The starting design was an antibody Fv modelled against a diguanylate cyclase from Campylobacterales, possibly a single domain of it. It sat on a largely helical surface, mainly through VH CDR3 and VL CDR2. All structures and binding outcomes described here were computed, and none was measured in an experiment.

Target: MTKDEIFEILKTALVELFEIDESKITMDAKIYEDLDIDSIDAIDLVDYVKKNTGHRLMPEDFKSIKTLGDIVEVVAKKFEN

Starting design: VH: EVQLQQSGVELVRAGSSVKMSCKASGYTSTKYIINWVKQRPGQGLEWIGYNVPDNGGTAYNEKFKGKTTLTVDKSSSTAYMQLRSLTSEDSAVYFCARGRYEGPGSPFDYWGQGTTLTVSS VL: DIQMTQIPSSLSASLGDRVSISCRASQDIDGYVNWYQQKPDGTIKLLIYFALLHYSGVPSRFSGSGSGTDYSLTISNLEQEDIATYFCQQAGSDIFTFGGGTKLEIK

Numbering is sequential along each chain. VH Arg100 formed salt bridges with target Asp41 and Asp44, and joined VH Pro107, VH Asp109, VL Tyr49 and VL Tyr55 around target Ile40. VL Phe50 covered a hydrophobic target patch of Ile43, Val46, Met58, Pro59 and Phe62, while VL Tyr32 hydrogen-bonded to target Arg56.

The first step combined VH p.Lys31Arg/p.Glu102Tyr with VL p.Ser56Ala, and predicted binding improved. Where the lysine had only grazed the target, VH Arg31 bonded to the target's Leu17 backbone, leaned on its Phe18 and paired with its Asp41 and Asp44. The other two positions gained no contacts, making arginine a plausible but unproven cause. All three mutations entered the working design.

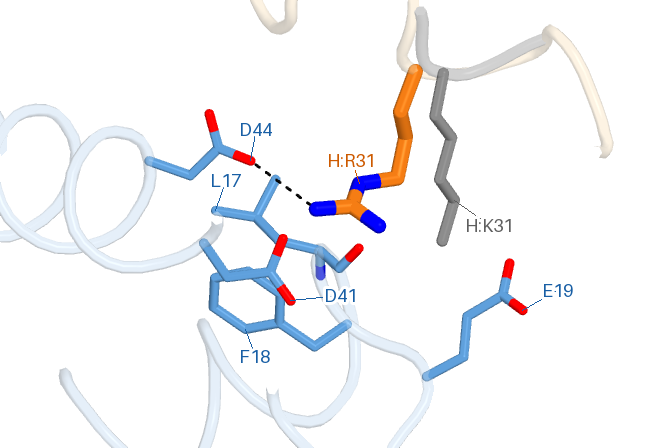
VH p.Lys31Arg near target Leu17, Asp41 and Asp44, with the old side chain gray, the new one orange and target residues blue. Throughout, dashed lines are the polar contacts of just the one model drawn; the description keeps to bonds found in a majority of the models.

VL p.Phe50Arg weakened predicted binding. Arginine formed a salt bridge with target Asp47, but abandoned most of the hydrophobic patch and approached the like-charged target Arg56, and the pose shifted. The ion pair probably could not repay the lost nonpolar packing.

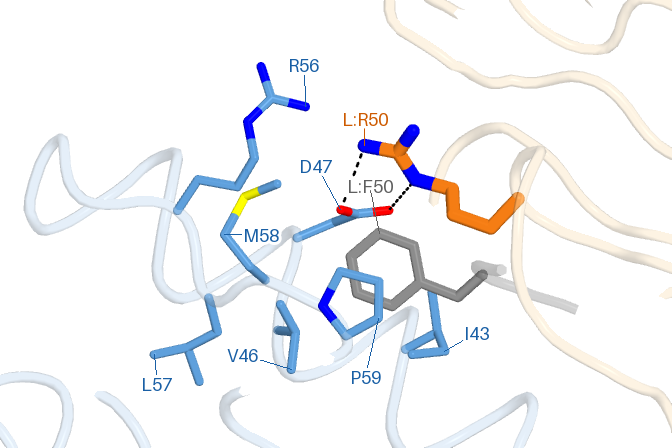
VL p.Phe50Arg beside target Ile43, Asp47 and Arg56.

With VH p.Arg31Tyr/p.Asp109Glu and VL p.Asp30Thr, the Fv was predicted to bind worse. VH Tyr31 kept none of the arginine's contacts, and VL Thr30 lost the aspartate's salt bridge to target Arg56. VH Glu109 still rested against target Ile40, so the missing charge pairs are the likelier explanation.

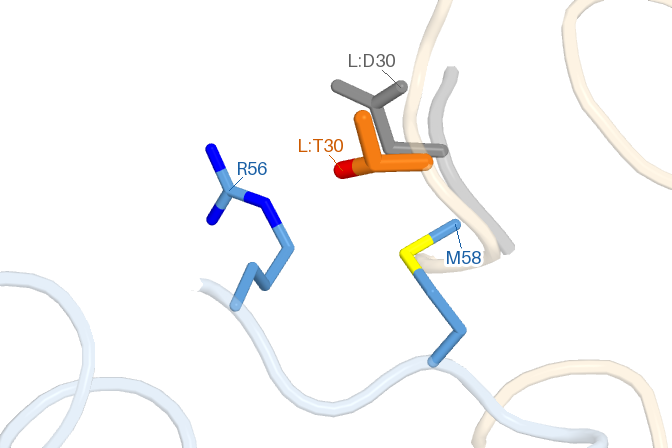
VL p.Asp30Thr with target Arg56 and Met58.

Pairing VH p.Arg31Tyr with VL p.Phe50Arg made predicted binding far weaker. The complex could not be placed reliably, leaving its contacts unknown. Giving up a charged anchor and a hydrophobic one together may have been too costly.

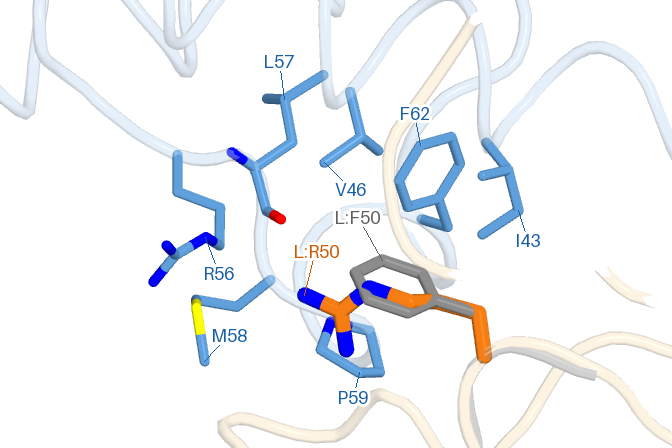
VL p.Phe50Arg, laid onto the earlier pose, near target Ile43, Arg56 and Phe62.

Next came VH p.Tyr101Phe with VL p.His54Thr/p.Tyr55Ser, which reduced predicted binding. VH residue 101 lost its contact with target Asp44, and the short VL Ser55 no longer reached target Ile40. Either loss could have mattered, while VL residue 54 had no stable contact before or after.

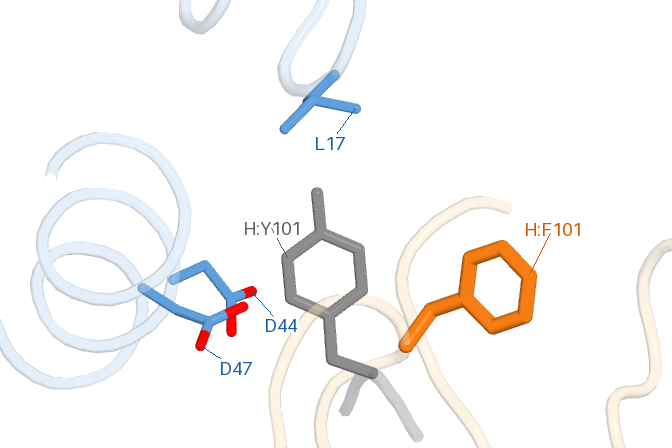
VH p.Tyr101Phe with target Leu17, Asp44 and Asp47.

Predicted binding was weaker with VH p.Arg31Gly alone. Lacking a side chain, glycine lost the salt bridges to target Asp41 and Asp44 and the contacts with target Leu17 and Phe18. This isolated change suggests that a long, positive side chain suits the acidic surface here.

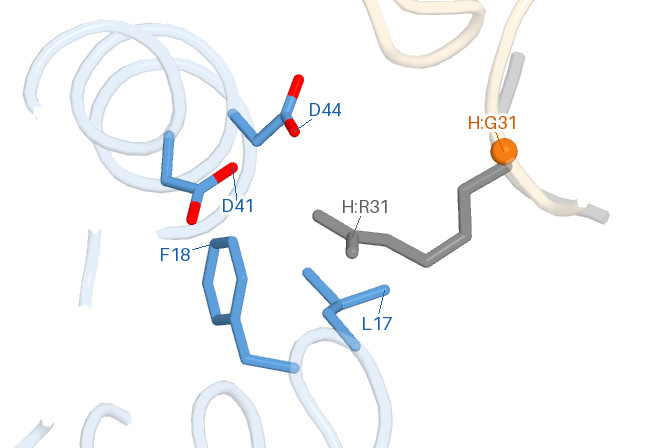
VH p.Arg31Gly facing target Leu17, Phe18, Asp41 and Asp44.

The VL p.Tyr32Asn variant was predicted to bind worse. The hydrogen bond to target Arg56 disappeared, presumably because asparagine, although polar, is too short to span the gap. New packing by VH Tyr102 and Pro104 did not make up the difference.

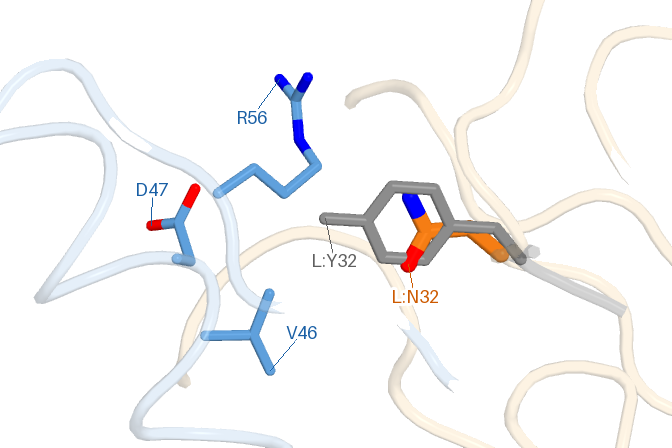
VL p.Tyr32Asn near target Val46, Asp47 and Arg56.

VH p.Pro104Lys left predicted binding essentially unchanged and was not kept. Proline had only brushed target Ile43, so there was probably little to lose, and lysine brought a positive charge near target Arg56 without gaining a partner.

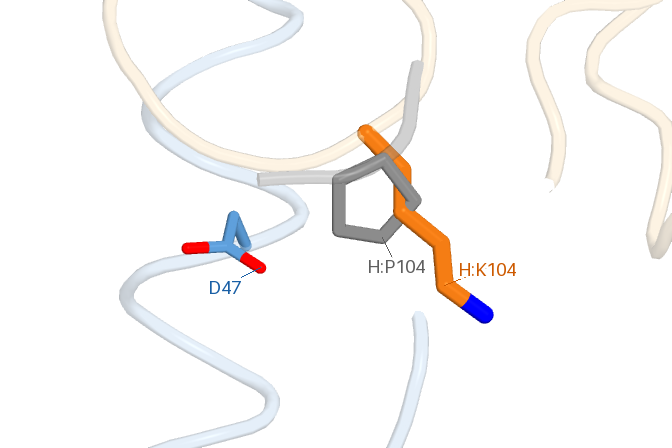
VH p.Pro104Lys beside target Asp47.

After VH p.Arg31Phe/p.Tyr101Arg and VL p.Phe50Trp, predicted binding was sharply reduced. No dependable pose emerged, so contacts cannot explain the result. The lost charge at VH 31, the added charge at VH 101 and the larger ring at VL 50 all remain suspects.

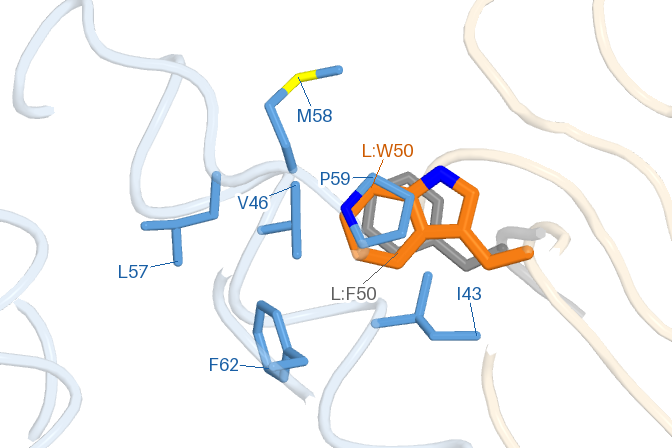
VL p.Phe50Trp with target Ile43, Met58, Pro59 and Phe62.

VH p.Arg100Gly gave stronger predicted binding and joined the working design. The arginine's salt bridges to target Asp41 and Asp44 vanished, but VH Tyr32 gained a hydrogen bond to target Asp38, and VH Tyr102 settled against target Leu17 and Asp44. Removing a bulky side chain may have let its neighbours fit more closely. Even a residue rich in contacts can be worth replacing.

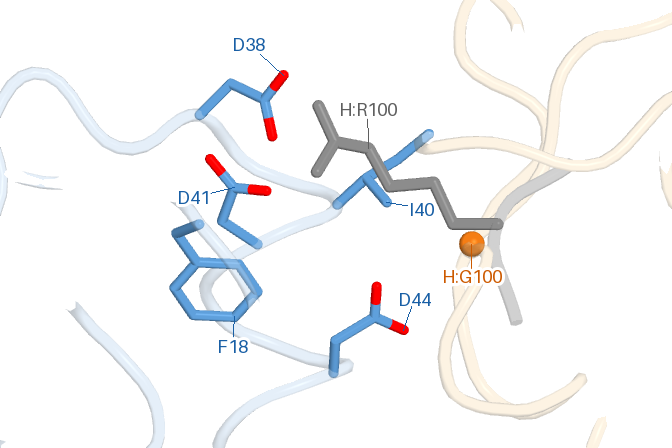
VH p.Arg100Gly near target Asp38, Ile40, Asp41 and Asp44.

Combining VH p.Tyr101Arg/p.Gly103Glu with VL p.Tyr32Trp reduced predicted binding. VH Arg101 found no lasting partner, and VH Glu103 placed a negative charge beside target Asp47. VL Trp32 traded the tyrosine's contacts with target Asp47 and Arg56 for packing against target Ile43 and Val46. Repulsion and lost hydrogen bonding may both have contributed.

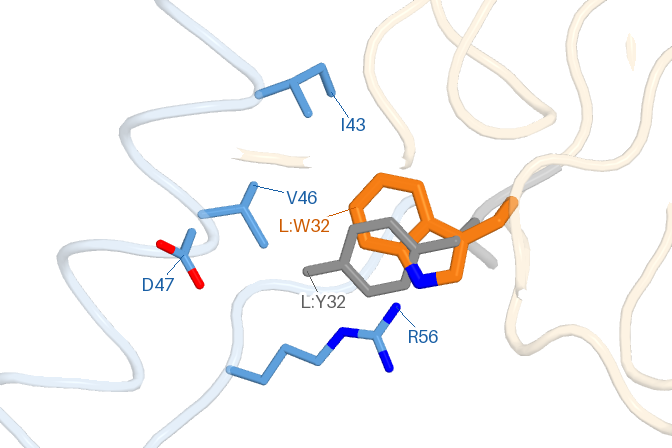
VL p.Tyr32Trp among target Ile43, Val46, Asp47 and Arg56.

With VH p.Gly57Asp/p.Ser106Thr, predicted binding stayed about level, and neither mutation was adopted. VH residue 57 remained out of contact. Threonine preserved the packing against target Ile40 and Ile43 but dropped the serine's hydrogen bond to target Asp44, apparently at little cost.

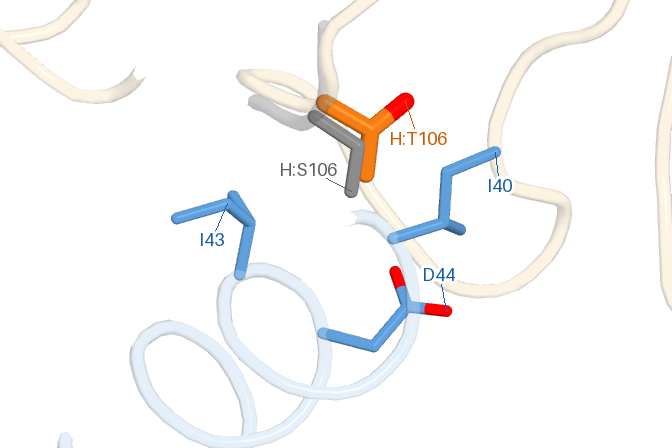
VH p.Ser106Thr against target Ile40, Ile43 and Asp44.

The Fv carrying VH p.Gly100Asn/p.Tyr102Arg/p.Gly103Leu was predicted to bind far worse. VH Asn100 gained a hydrogen bond and VH Arg102 a salt bridge, both to target Asp44. Elsewhere, however, VH Arg98 parted from target Asp38, VH Pro107 from target Ile43 and VL Tyr32 from target Asp47. Replacing both glycines may have distorted the loop.

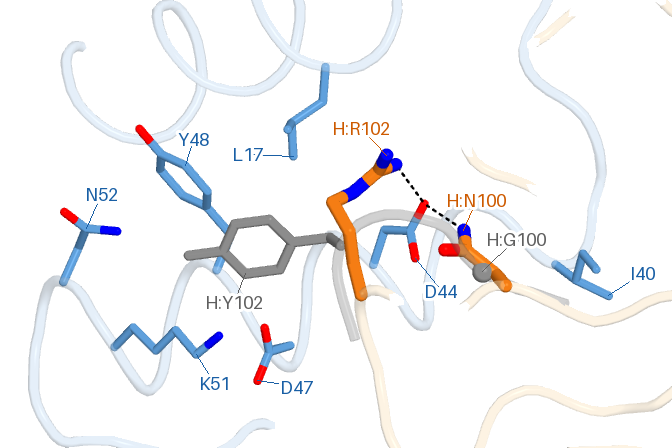
VH p.Gly100Asn/p.Tyr102Arg with target Leu17, Ile40 and Asp44.

VH p.Arg31Lys together with VL p.Phe50Leu improved predicted binding, and both were carried forward. The restored lysine paired with target Glu19, whereas arginine had paired with target Asp41. Leucine covered less of the hydrophobic patch but retained target Ile43, Pro59 and Phe62. VH Tyr32 switched from target Asp38 to Asp41, and VH Tyr101 engaged target Leu17 and Asp44. The gain may reflect this wider resettling and cannot be assigned to either mutation alone.

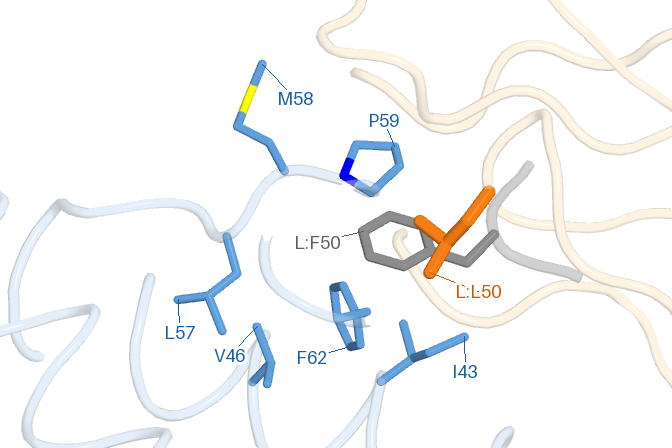
VL p.Phe50Leu beside target Ile43, Pro59 and Phe62.

Introducing VH p.Tyr102Pro/p.Gly103Leu and VL p.Tyr55Asn left predicted binding much weaker. VH Tyr102 had by then spread across target Ala13, Leu17, Asp44, Asp47 and Tyr48, with backbone hydrogen bonds to target Asp44 and Lys51. Proline, lacking both an aromatic ring and a backbone NH, kept none of this. VH Leu103 met target Asp44 and Asp47, but VL Asn55 lost target Ile40 and the pose moved.

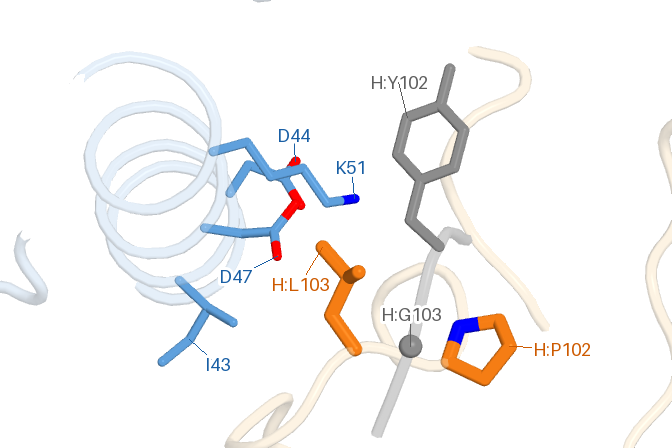
VH p.Tyr102Pro/p.Gly103Leu near target Asp44, Asp47 and Lys51, with the old binder laid onto the new pose.

VH p.Gly105Tyr/p.Ser106His greatly reduced predicted binding. Tyrosine added contacts with target Asp47, Lys50 and Arg56, but histidine lost the serine's hydrogen bonds to the backbone of target Ile40 and Asp44. The backbones of VH Tyr101 and Tyr102 also released target Asp44, suggesting that the larger side chains unseated the loop.

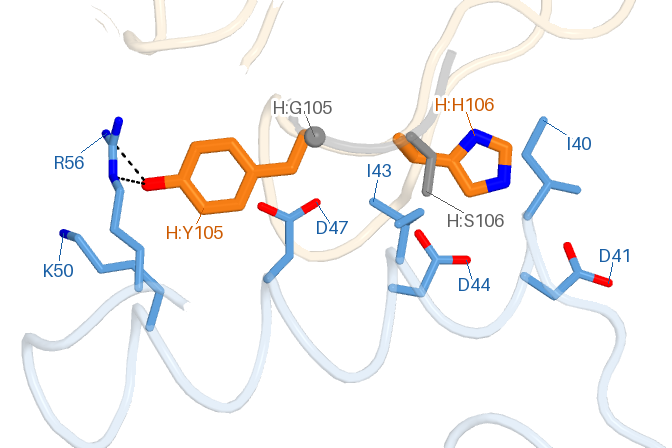
VH p.Gly105Tyr/p.Ser106His with target Ile40, Asp44, Asp47 and Arg56.

For VH p.Gly103Ser/p.Pro104Gly, predicted binding was far weaker. Both positions merely skimmed the target before and after, so their own contacts explain little. Yet VH Lys31 and Tyr101 lost target Leu17, and VH Gly105 lost its backbone bond to target Asp47. The glycine and proline probably helped set the shape of the turn.

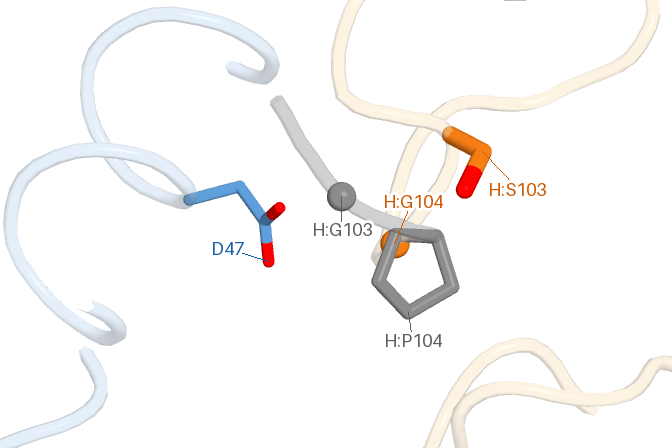
VH p.Gly103Ser/p.Pro104Gly near target Asp47.

The best design overall came from the fourteenth step and differed from the start by VH p.Arg100Gly/p.Glu102Tyr and VL p.Phe50Leu/p.Ser56Ala. It was predicted to bind far better than the starting Fv, with a confidently modelled interface.

Final design: VH: EVQLQQSGVELVRAGSSVKMSCKASGYTSTKYIINWVKQRPGQGLEWIGYNVPDNGGTAYNEKFKGKTTLTVDKSSSTAYMQLRSLTSEDSAVYFCARGGYYGPGSPFDYWGQGTTLTVSS VL: DIQMTQIPSSLSASLGDRVSISCRASQDIDGYVNWYQQKPDGTIKLLIYLALLHYAGVPSRFSGSGSGTDYSLTISNLEQEDIATYFCQQAGSDIFTFGGGTKLEIK

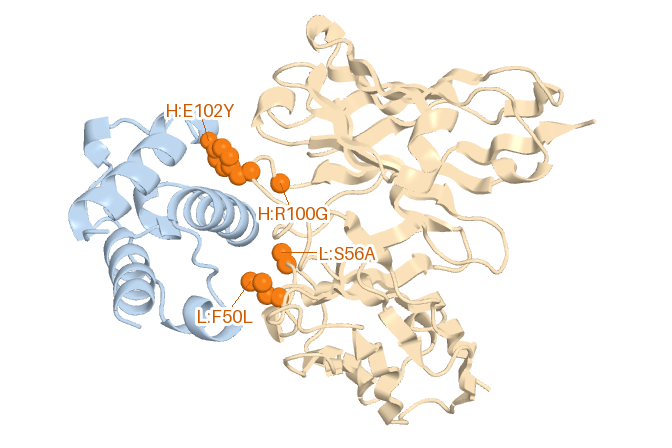
The final complex, with the target pale blue, the binder pale orange and side chains that differ from the start as orange spheres.

Against this target, the predictions favor a positive side chain at VH 31, able to reach target Glu19 or Asp41, and a VH CDR3 whose backbone lies close to target Asp44 and Asp47. That loop did best with tyrosines at 101 and 102, glycines at 100, 103 and 105, and a small hydroxyl side chain at 106. In VL, they favor leucine or phenylalanine at 50 for the hydrophobic patch, Asp30 and Tyr32 beside target Arg56, and Tyr49 and Tyr55 around target Ile40. They argue against a charge at VL 50, a short residue at VL 32 and an uncharged one at VH 31. Crowding or reshaping the VH CDR3 turn was also disfavored, even when it added contacts, although that evidence came from combined mutations.